Nanobody designs against a putative orfan from Tupanvirus

Target, the Tupanvirus putative orfan or possibly one domain of it: MMHFENLSEEEIIENRDKICFSHLLNNRKLSVPTLEKLLGYINLKQTLITQDLTPEFVVNFVLNEEYQEEDDEKTITIDLILQHQKFCRDDILKLYNNN

Starting nanobody, numbered sequentially along the chain, as is the target: QVQLQESGGGLVQAGGSLRLSCAASGSIFILYTIDWDRQAPGKQRELVATIDRFGSTNYADSVKGRFTISRDNAKNTVYLQMNSLKPEDTAVYYCNALRRLRSGSLVEYWGQGTQVTVSS

Here is the predicted structure of the unmutated complex.
């Protein structure tokens, strides 16, 4: 496991196969563009609890079954998301209706 | 649920060029490695070019230097630029989307194919 406290976001992406993301997500916040590049490496439930997301990220990835690999990710509800994020239900529902 | 649609095939003279497109519907493109495969009549399907989610590419020896794979994640599209075409490039060309889940399981989707015919 690499020491992630001092890595830039670019270095995190470059070393993604060597990083324990369970530890990283609990200890620092990453930008949404970096989180997108780390899809497939990061647990979506932990991500929604620990990171500042956008409504687009949530609709496109967190609530998208193609990205939900682990059992805890498959049980994520809109209510859980709203508990941990700054945006409201209408921000999410508007995007669902457009998709 | 991913649907892949190839386009850009057709009839071309030897030495000519074509650009194939593989458009994805659905919301998954950024996680997938995209391959172009081809199958000539009576032959087995063969890998032509691959591009991973981070843009790293690889090519079959028979097409190196003539074909270029690229991806546009904003458009959910992968391209195959085929230059200096030869009659032996004649085949149905398929795009394929593949990823490995954190569990180790593989997820794979195929397009319907597009015909490329290179006349001498």
């Amino acid at each position: 496991m690499m020491h992630f406290e001092n890595l830039s976001e670019e270095e995190i992406i470059e070393n993604r196969d060597k990083i324990c993301f369970s530890h990283l997500l609990n200890n620092r916040k990453l930008s949404v563009p970096t989180l997108e590049k780390l899809l497939g490496y990061i647990n979506l439930k932990q991500t929604l609890i620990t990171q500042d997301l956008t409504p687009e990220f949530v609709v496109n990835f967190v609530l998208n079954e193609e990205y939900q690999e682990e059992d805890d990710e498959k049980t994520i509800t809109i209510d859980l998301i709203l508990q941990h994020q700054k945006f409201c239900r209408d921000d999410i529902l508007k995007l669902y209706n457009n998709n | 649920q991913v649907q892949l649609q190839e386009s850009g095939g057709g009839l071309v003279q030897a030495g000519g060029s074509l650009r194939l497109s593989c458009a994805a519907s659905g919301s998954i493109f950024i996680l997938y490695t995209i391959d172009w495969d081809r199958q000539a009549p009576g032959k087995q399907r063969e890998l032509v070019a691959t591009i991973d989610r981070f843009g790293s590419t690889n090519y079959a020896d028979s097409v190196k230097g003539r074909f270029t794979i690229s991806r546009d994640n904003a458009k959910n599209t992968v391209y195959l630029q085929m230059n200096s075409l030869k009659p032996e490039d004649t085949a149905v060309y398929y795009c394929n989307a593949l990823r490995r889940l954190r569990s180790g399981s593989l997820v794979e989707y195929w397009g319907q194919g597009t015909q490329v015919t290179v006349s001498s």

All structures and binding outcomes here are predictions, with no experimental measurement behind them.

Design 1. Were the starting nanobody to take on R to I at position 99 and R to Y at position 102, the predicted result would be a loss of binding. Both substitutions remove positive charge from CDR3. Neither sequence docks reliably, so contacts cannot explain the loss or assign it to either change. The starting sequence remains the reference, the best design so far and the base for the next.

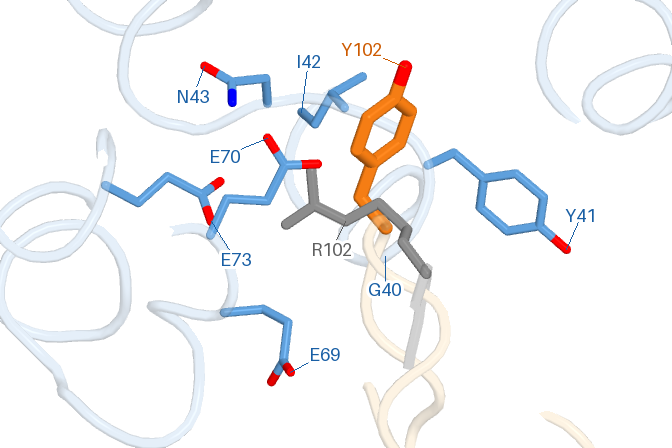
R to Y at position 102, with the old side chain in gray, the new one in orange and target residues, including Y41, E69, E70 and E73, in blue. Dashes in these pictures mark polar contacts in a single prediction; the text follows the consensus of the predictions, so the two can differ.

Design 2. With I to R at position 30 in place, the binder is predicted to outbind the reference. The model now finds a credible pose, in which this CDR1 arginine forms a salt bridge with target E36 and lies against target F61. A long side chain with a charged tip plausibly suits this partly acidic, partly aromatic patch better than isoleucine does. This becomes the reference.

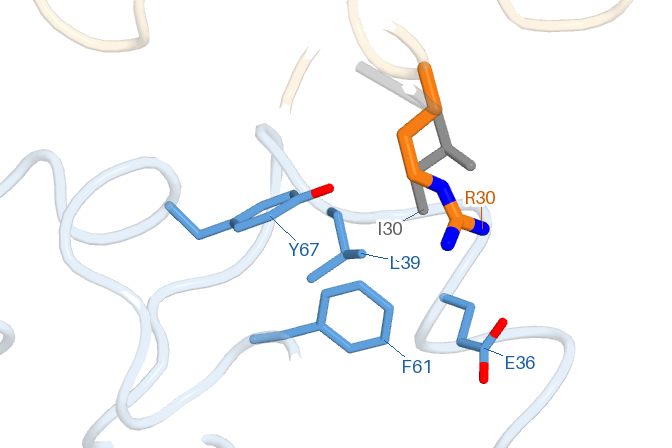
I to R at position 30, near target E36, L39, F61 and Y67.

Design 3. This mutant carries R to L at position 99; predicted target binding is diminished. In the reference, this CDR3 arginine makes a salt bridge with target E69. Leucine cannot pair with a carboxylate, which may be why the complex loses its well-defined pose. R99 stays.

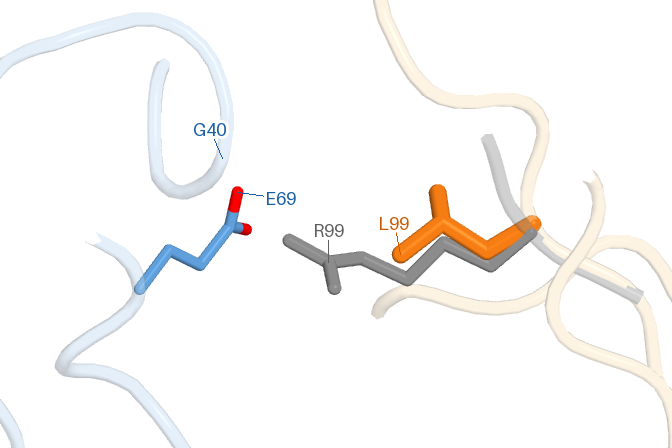
R to L at position 99, laid onto the earlier pose beside target G40 and E69.

Design 4. When E to D at position 108 is introduced into the reference, predicted binding is left essentially unchanged. The substitution shortens a CDR3 side chain while keeping its charge, and neither version touches the target consistently. The reference keeps E108.

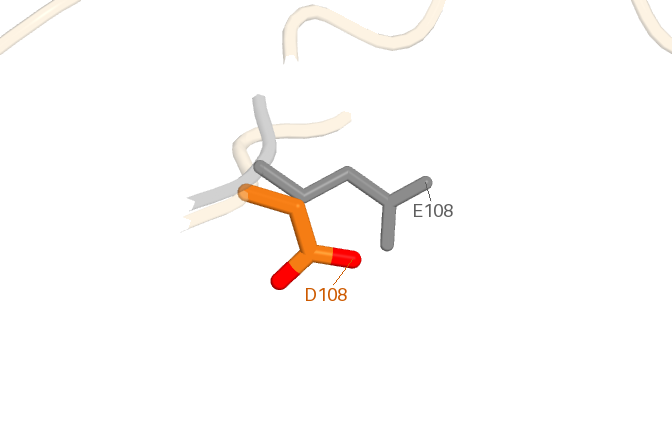
E to D at position 108, with no target residue close enough to draw.

Design 5. The modeled complex suggests that I to V at position 28 does not appreciably change binding. In CDR1, valine rests against target E66 and Y67 as isoleucine does, and its backbone gains a hydrogen bond to E66. The smaller branched side chain seems sufficient but offers no clear advantage, so I28 is retained.

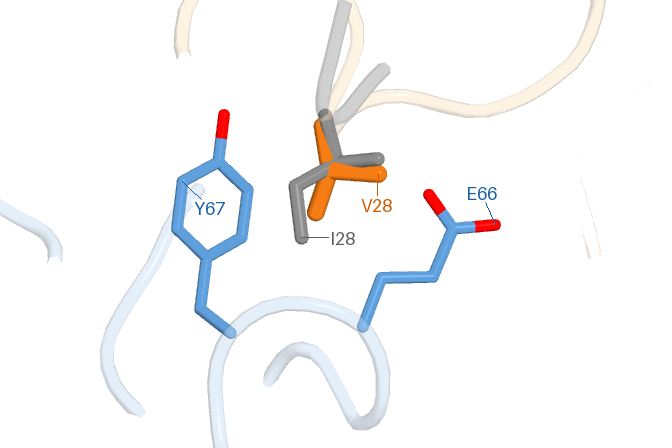
I to V at position 28, beside target E66 and Y67.

Design 6. Were the binder to take on R to H at position 30, the expected result would be little change in binding. The pose, however, is different. In place of arginine's contacts with target E36 and F61, histidine hydrogen-bonds to the backbone of target G40 and sits against G40 and Y41. This alternative arrangement may make up for the lost salt bridge. The reference is unchanged.

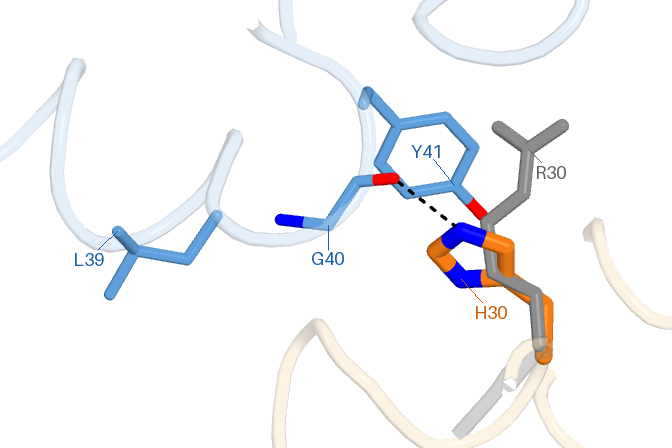
R to H at position 30, with the old binder laid onto the new pose near target L39, G40 and Y41.

Design 7. With R to Y at position 30 in place, the binder is predicted to underperform the reference. The salt bridge to target E36 is no longer possible, and no dependable pose emerges. Since histidine manages without that bridge, tyrosine's larger, more hydrophobic ring may be part of the problem. R30 stays.

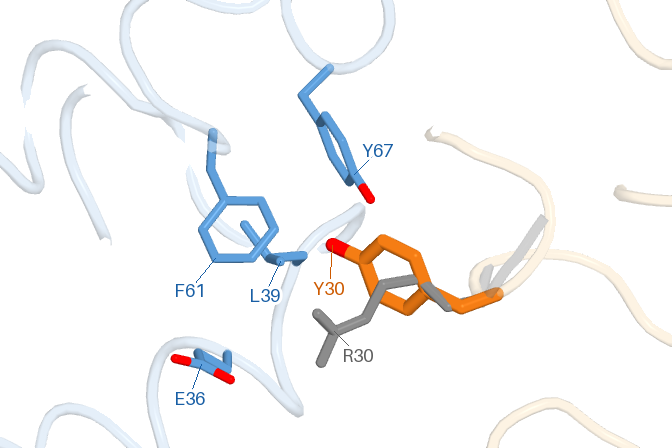
Position 30 changed from R to Y, laid onto the earlier pose near target E36, F61 and Y67.

Design 8. This mutant combines R to Y at position 53 with F to Q at position 54; modeled target binding is diminished. In the reference's CDR2, R53 hydrogen-bonds to the backbone of target K37 and L39, while F54 nestles against target I13, R16 and K37. The variant cannot be placed with confidence, and either substitution could be responsible. Both are dropped.

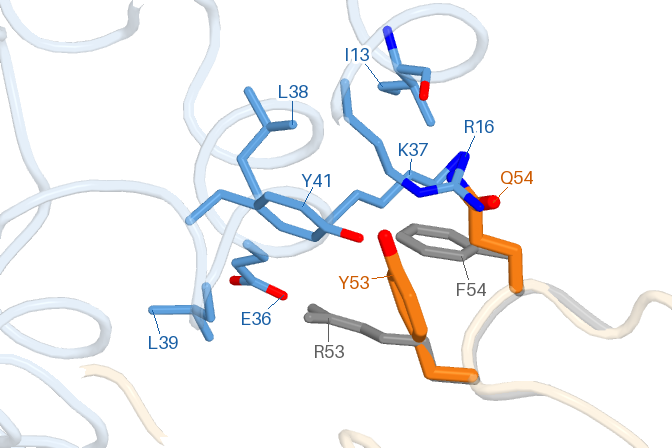
R to Y at position 53 and F to Q at position 54, laid onto the earlier pose near target I13, R16, K37 and L39.

Design 9. When R to T at position 53 is introduced, predicted binding is weakened. The pose again becomes uncertain, this time with F54 intact. Arginine can reach backbone carbonyls with a tip rich in hydrogen-bond donors, whereas threonine is probably too short to do so at target K37 and L39. R53 is kept.

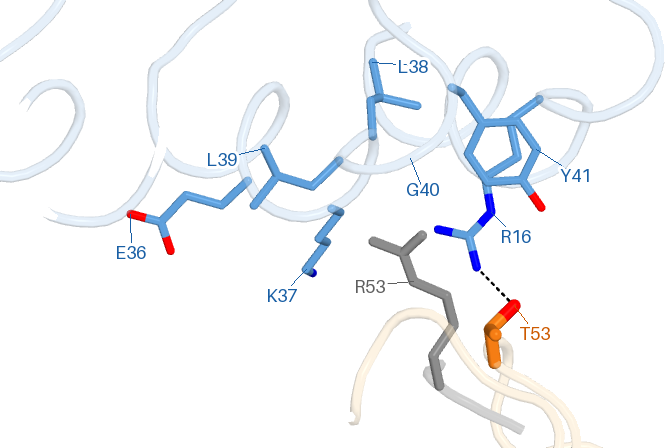
R to T at position 53, near target R16, K37, L39 and Y41.

Design 10. The modeled complex suggests that L to A at position 31, together with F to D at position 54, loosens binding. Binder L31, in CDR1, normally fits against target L39 and Y67, and binder F54 covers target I13, R16 and K37. Both substitutions strip away nonpolar surface, a likely reason that no convincing pose remains, though their effects cannot be separated. Neither is carried forward.

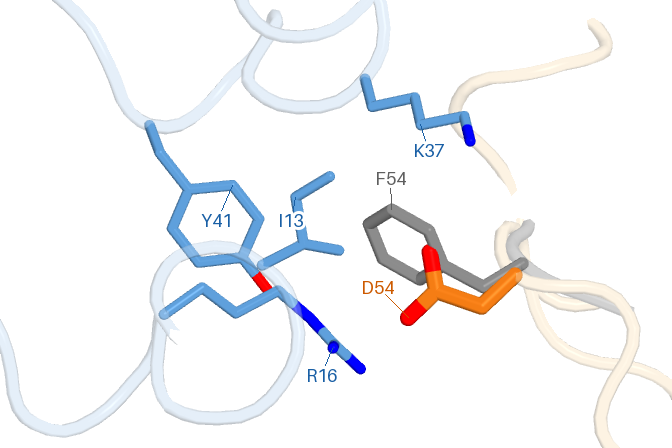
F to D at position 54, laid onto the earlier pose beside target I13, R16, K37 and Y41.

Design 11. Were the binder to take on R to K at position 30, predicted binding would stay about the same. Lysine lies along target F61 and Y67 without the salt bridge to E36, and binder R102 stops packing against target E70. The E36 bridge thus looks dispensable; what the tolerated arginine, lysine and histidine share is a polar side chain that can carry positive charge. The reference keeps R30.

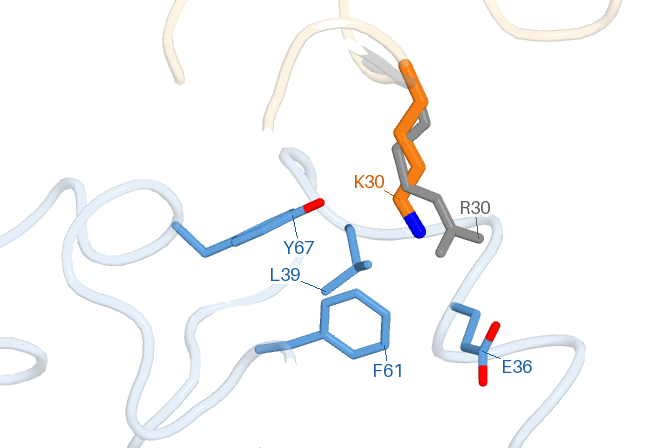
R to K at position 30, among target E36, L39, F61 and Y67.

Design 12. With R to L at position 102 in place, the binder appears in the model to match the reference. Arginine here forms salt bridges with target E69, E70 and E73 and hydrogen-bonds to the backbone of G40 and I42; leucine offers only a backbone hydrogen bond to E70. The pose shifts, perhaps in compensation: binder Q1 bonds with the backbone of target E65, binder I28 meets target L39, and binder S27 trades target N64 and E66 for Y67. R102 is retained.

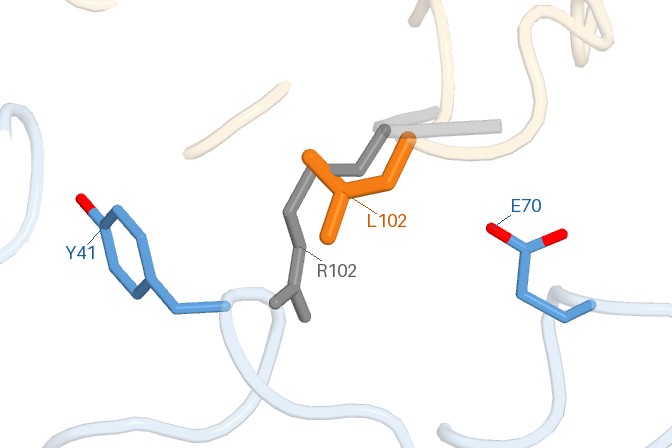
R to L at position 102, with the old binder laid onto the new pose beside target Y41 and E70.

Design 13. This mutant has R to S at position 102; predicted target binding is preserved. Serine hydrogen-bonds to target E70 through both backbone and side chain. The pose shifts again, with binder S27 releasing target N64 and E66, binder Q1 reaching target E65, and binder I28 meeting target L39 and E69. That such unlike residues can replace arginine suggests its extensive contacts overstate its importance. The reference stands.

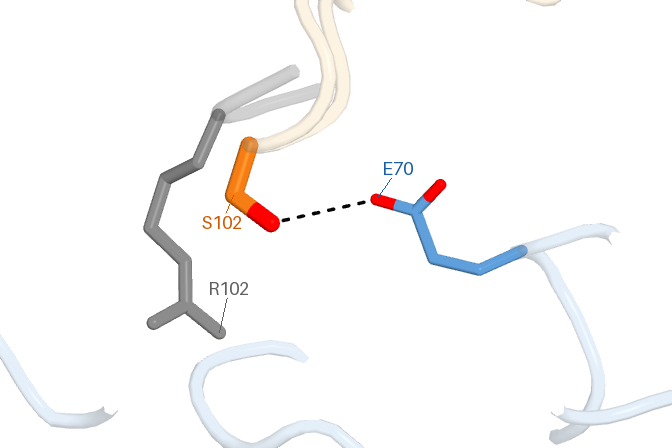
R to S at position 102, with the old binder laid onto the new pose next to target E70.

Design 14. When I to Y at position 28 is introduced, computed binding is weakened. The reference's contact with target E66 and Y67 gives way to an unresolved pose. As valine is tolerated, the likely explanation is that this spot accommodates a compact aliphatic side chain more readily than a large ring. I28 stays.

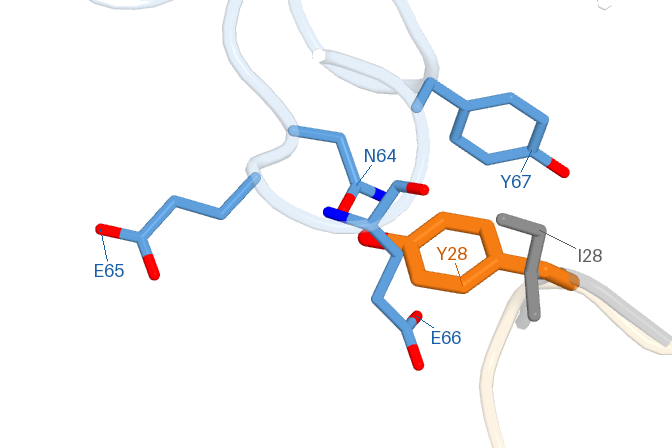
I to Y at position 28, laid onto the earlier pose near target N64, E65, E66 and Y67.

Design 15. The model suggests that R to D at position 99 greatly loosens binding. A negative charge replaces the partner of target E69, and the binder no longer docks reliably. The loss is larger than with leucine, consistent with repulsion adding to the cost of the missing salt bridge. The substitution is discarded.

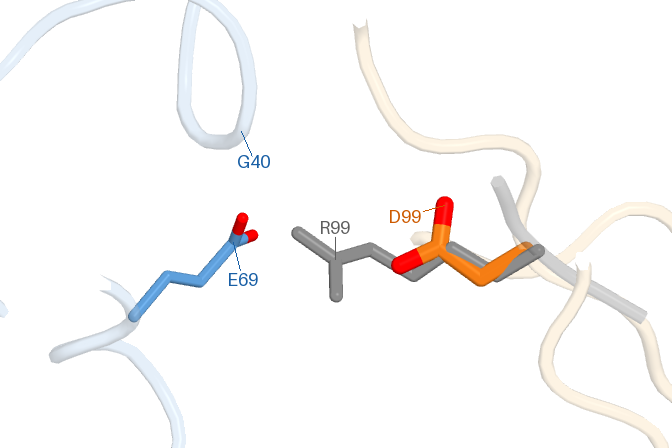
Position 99 changed from R to D, laid onto the earlier pose near target G40 and E69.

Design 16. Were the binder to take on Y to L at position 32, the predicted result would be a large improvement in binding. Neither residue at this CDR1 position makes lasting contact with the target, but CDR3's contacts change. Binder R99 and R102 gain hydrogen bonds to the backbone of target E66 and Y67, respectively, and binder L101 settles against target E69. R102 gives up its hydrogen bond to target G40 and its packing against E70. The smaller side chain may act indirectly, letting CDR3 seat better. This becomes the reference.

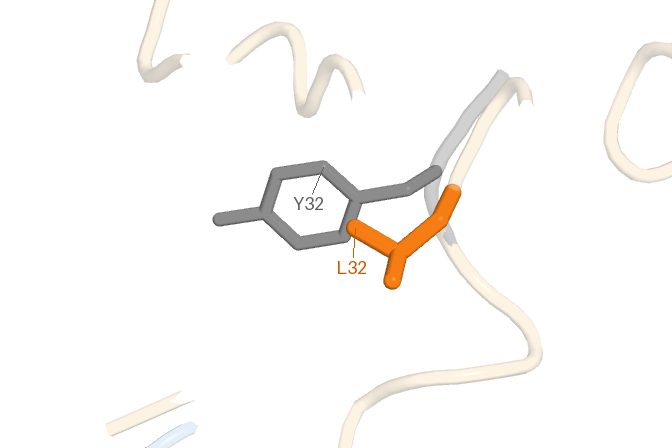
Y to L at position 32, with no target residue near enough to show.

Design 17. With L to E at position 31 in place, the binder is predicted to underperform the new reference by a wide margin. Leucine's contact with target L39 and Y67 is hydrophobic, and burying a carboxylate there would be costly, which may explain why no trustworthy pose is found. L31 is kept.

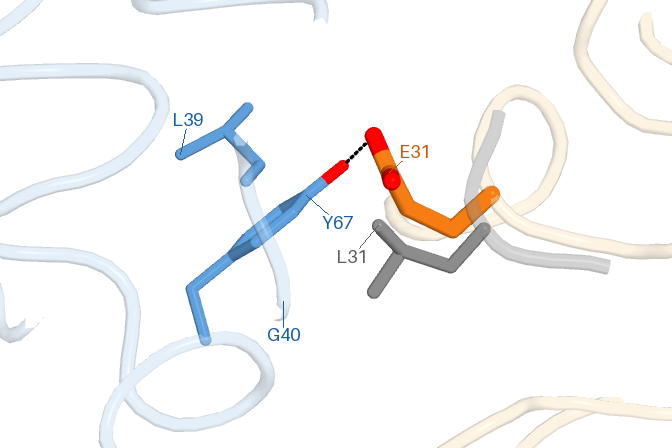
L to E at position 31, beside target L39, G40 and Y67.

Design 18. This mutant pairs F to Y at position 54 with E to D at position 108; predicted target binding is sharply diminished. Phenylalanine touches target I13, R16, K37 and Y41. Tyrosine keeps R16 and K37, adding hydrogen bonds to R16 and the K37 backbone, but loses I13 and Y41. Position 108 still has no stable contact, and the same change was neutral in design 4. Suspicion therefore falls on the tyrosine, whose hydrogen bonds may not repay the lost packing, although it is never tested alone. The reference is unchanged.

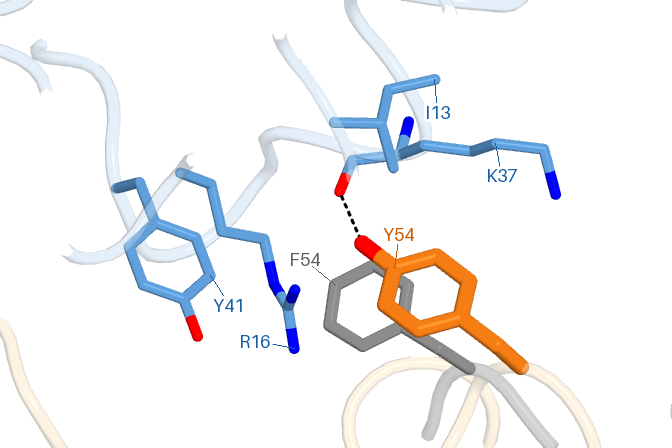
F to Y at position 54, among target I13, R16, K37 and Y41.

Design 19. When L to K at position 98 and E to D at position 108 are introduced together, predicted binding is improved. Neither CDR3 position engages the target steadily before or after, so direct contacts do not explain the gain. Lysine might influence the loop's shape or add attraction to the acidic target surface, but it is not tested without D108. Both substitutions are carried forward.

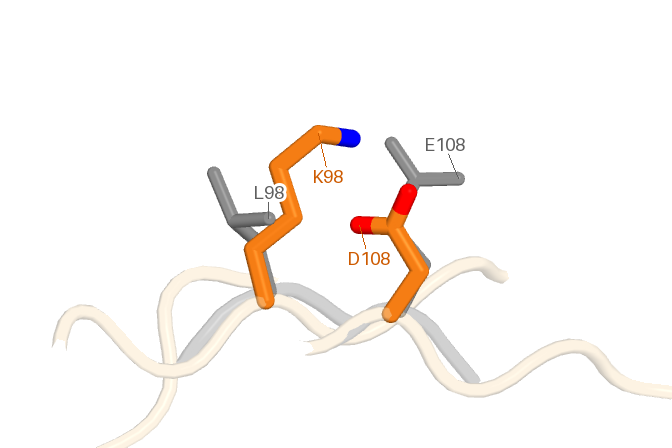
L to K at position 98 and E to D at position 108, with no target residue close enough to appear.

Design 19 is the best overall, carrying I to R at position 30, Y to L at position 32, L to K at position 98 and E to D at position 108. It is predicted to bind far better than the starting nanobody, though confidence in its interface is only moderate.

Final sequence: QVQLQESGGGLVQAGGSLRLSCAASGSIFRLLTIDWDRQAPGKQRELVATIDRFGSTNYADSVKGRFTISRDNAKNTVYLQMNSLKPEDTAVYYCNAKRRLRSGSLVDYWGQGTQVTVSS

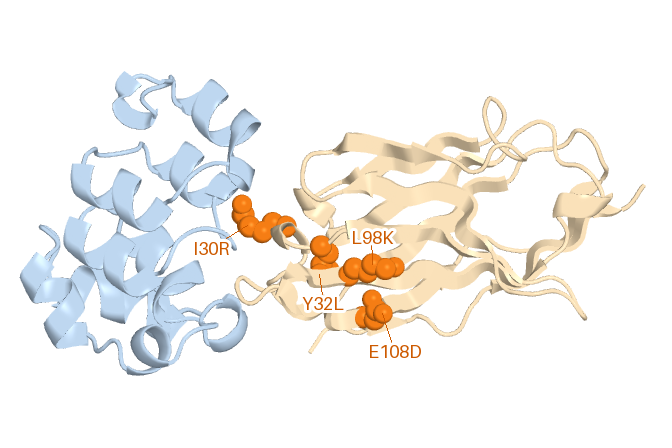
The whole final complex, with the target in pale blue, the binder in pale orange and side chains that differ from the start as orange spheres.

Against this target, the predictions favor a binder that meets its acidic residues with positive charge and its nonpolar patches with hydrophobic side chains. In CDR1, they prefer isoleucine or valine at 28 against target E66 and Y67, and leucine at 31 against target L39 and Y67. Position 30 does best with arginine or lysine near target F61, or histidine in another pose. Binder Q1 and S27 add hydrogen bonds around target E66, but neither is varied. In CDR2, the models favor arginine at 53 for the backbone of target K37 and L39, and probably phenylalanine at 54, which in the final complex rests only on target R16. In CDR3, they favor arginine at 99 opposite target E69, which binder L101 also touches. Binder R102 pairs with target E69, E70 and E73, yet leucine and serine do about as well where tested. Positions without direct contact also count: leucine is strongly preferred to tyrosine at 32, and K98 with D108 helps.

The predictions argue most strongly against acidic residues at 31 and 99. They also disfavor leucine at 99, tyrosine at 28 or 30, isoleucine at 30 and threonine at 53, and they caution against polar replacements for F54, although those are only tested alongside other substitutions.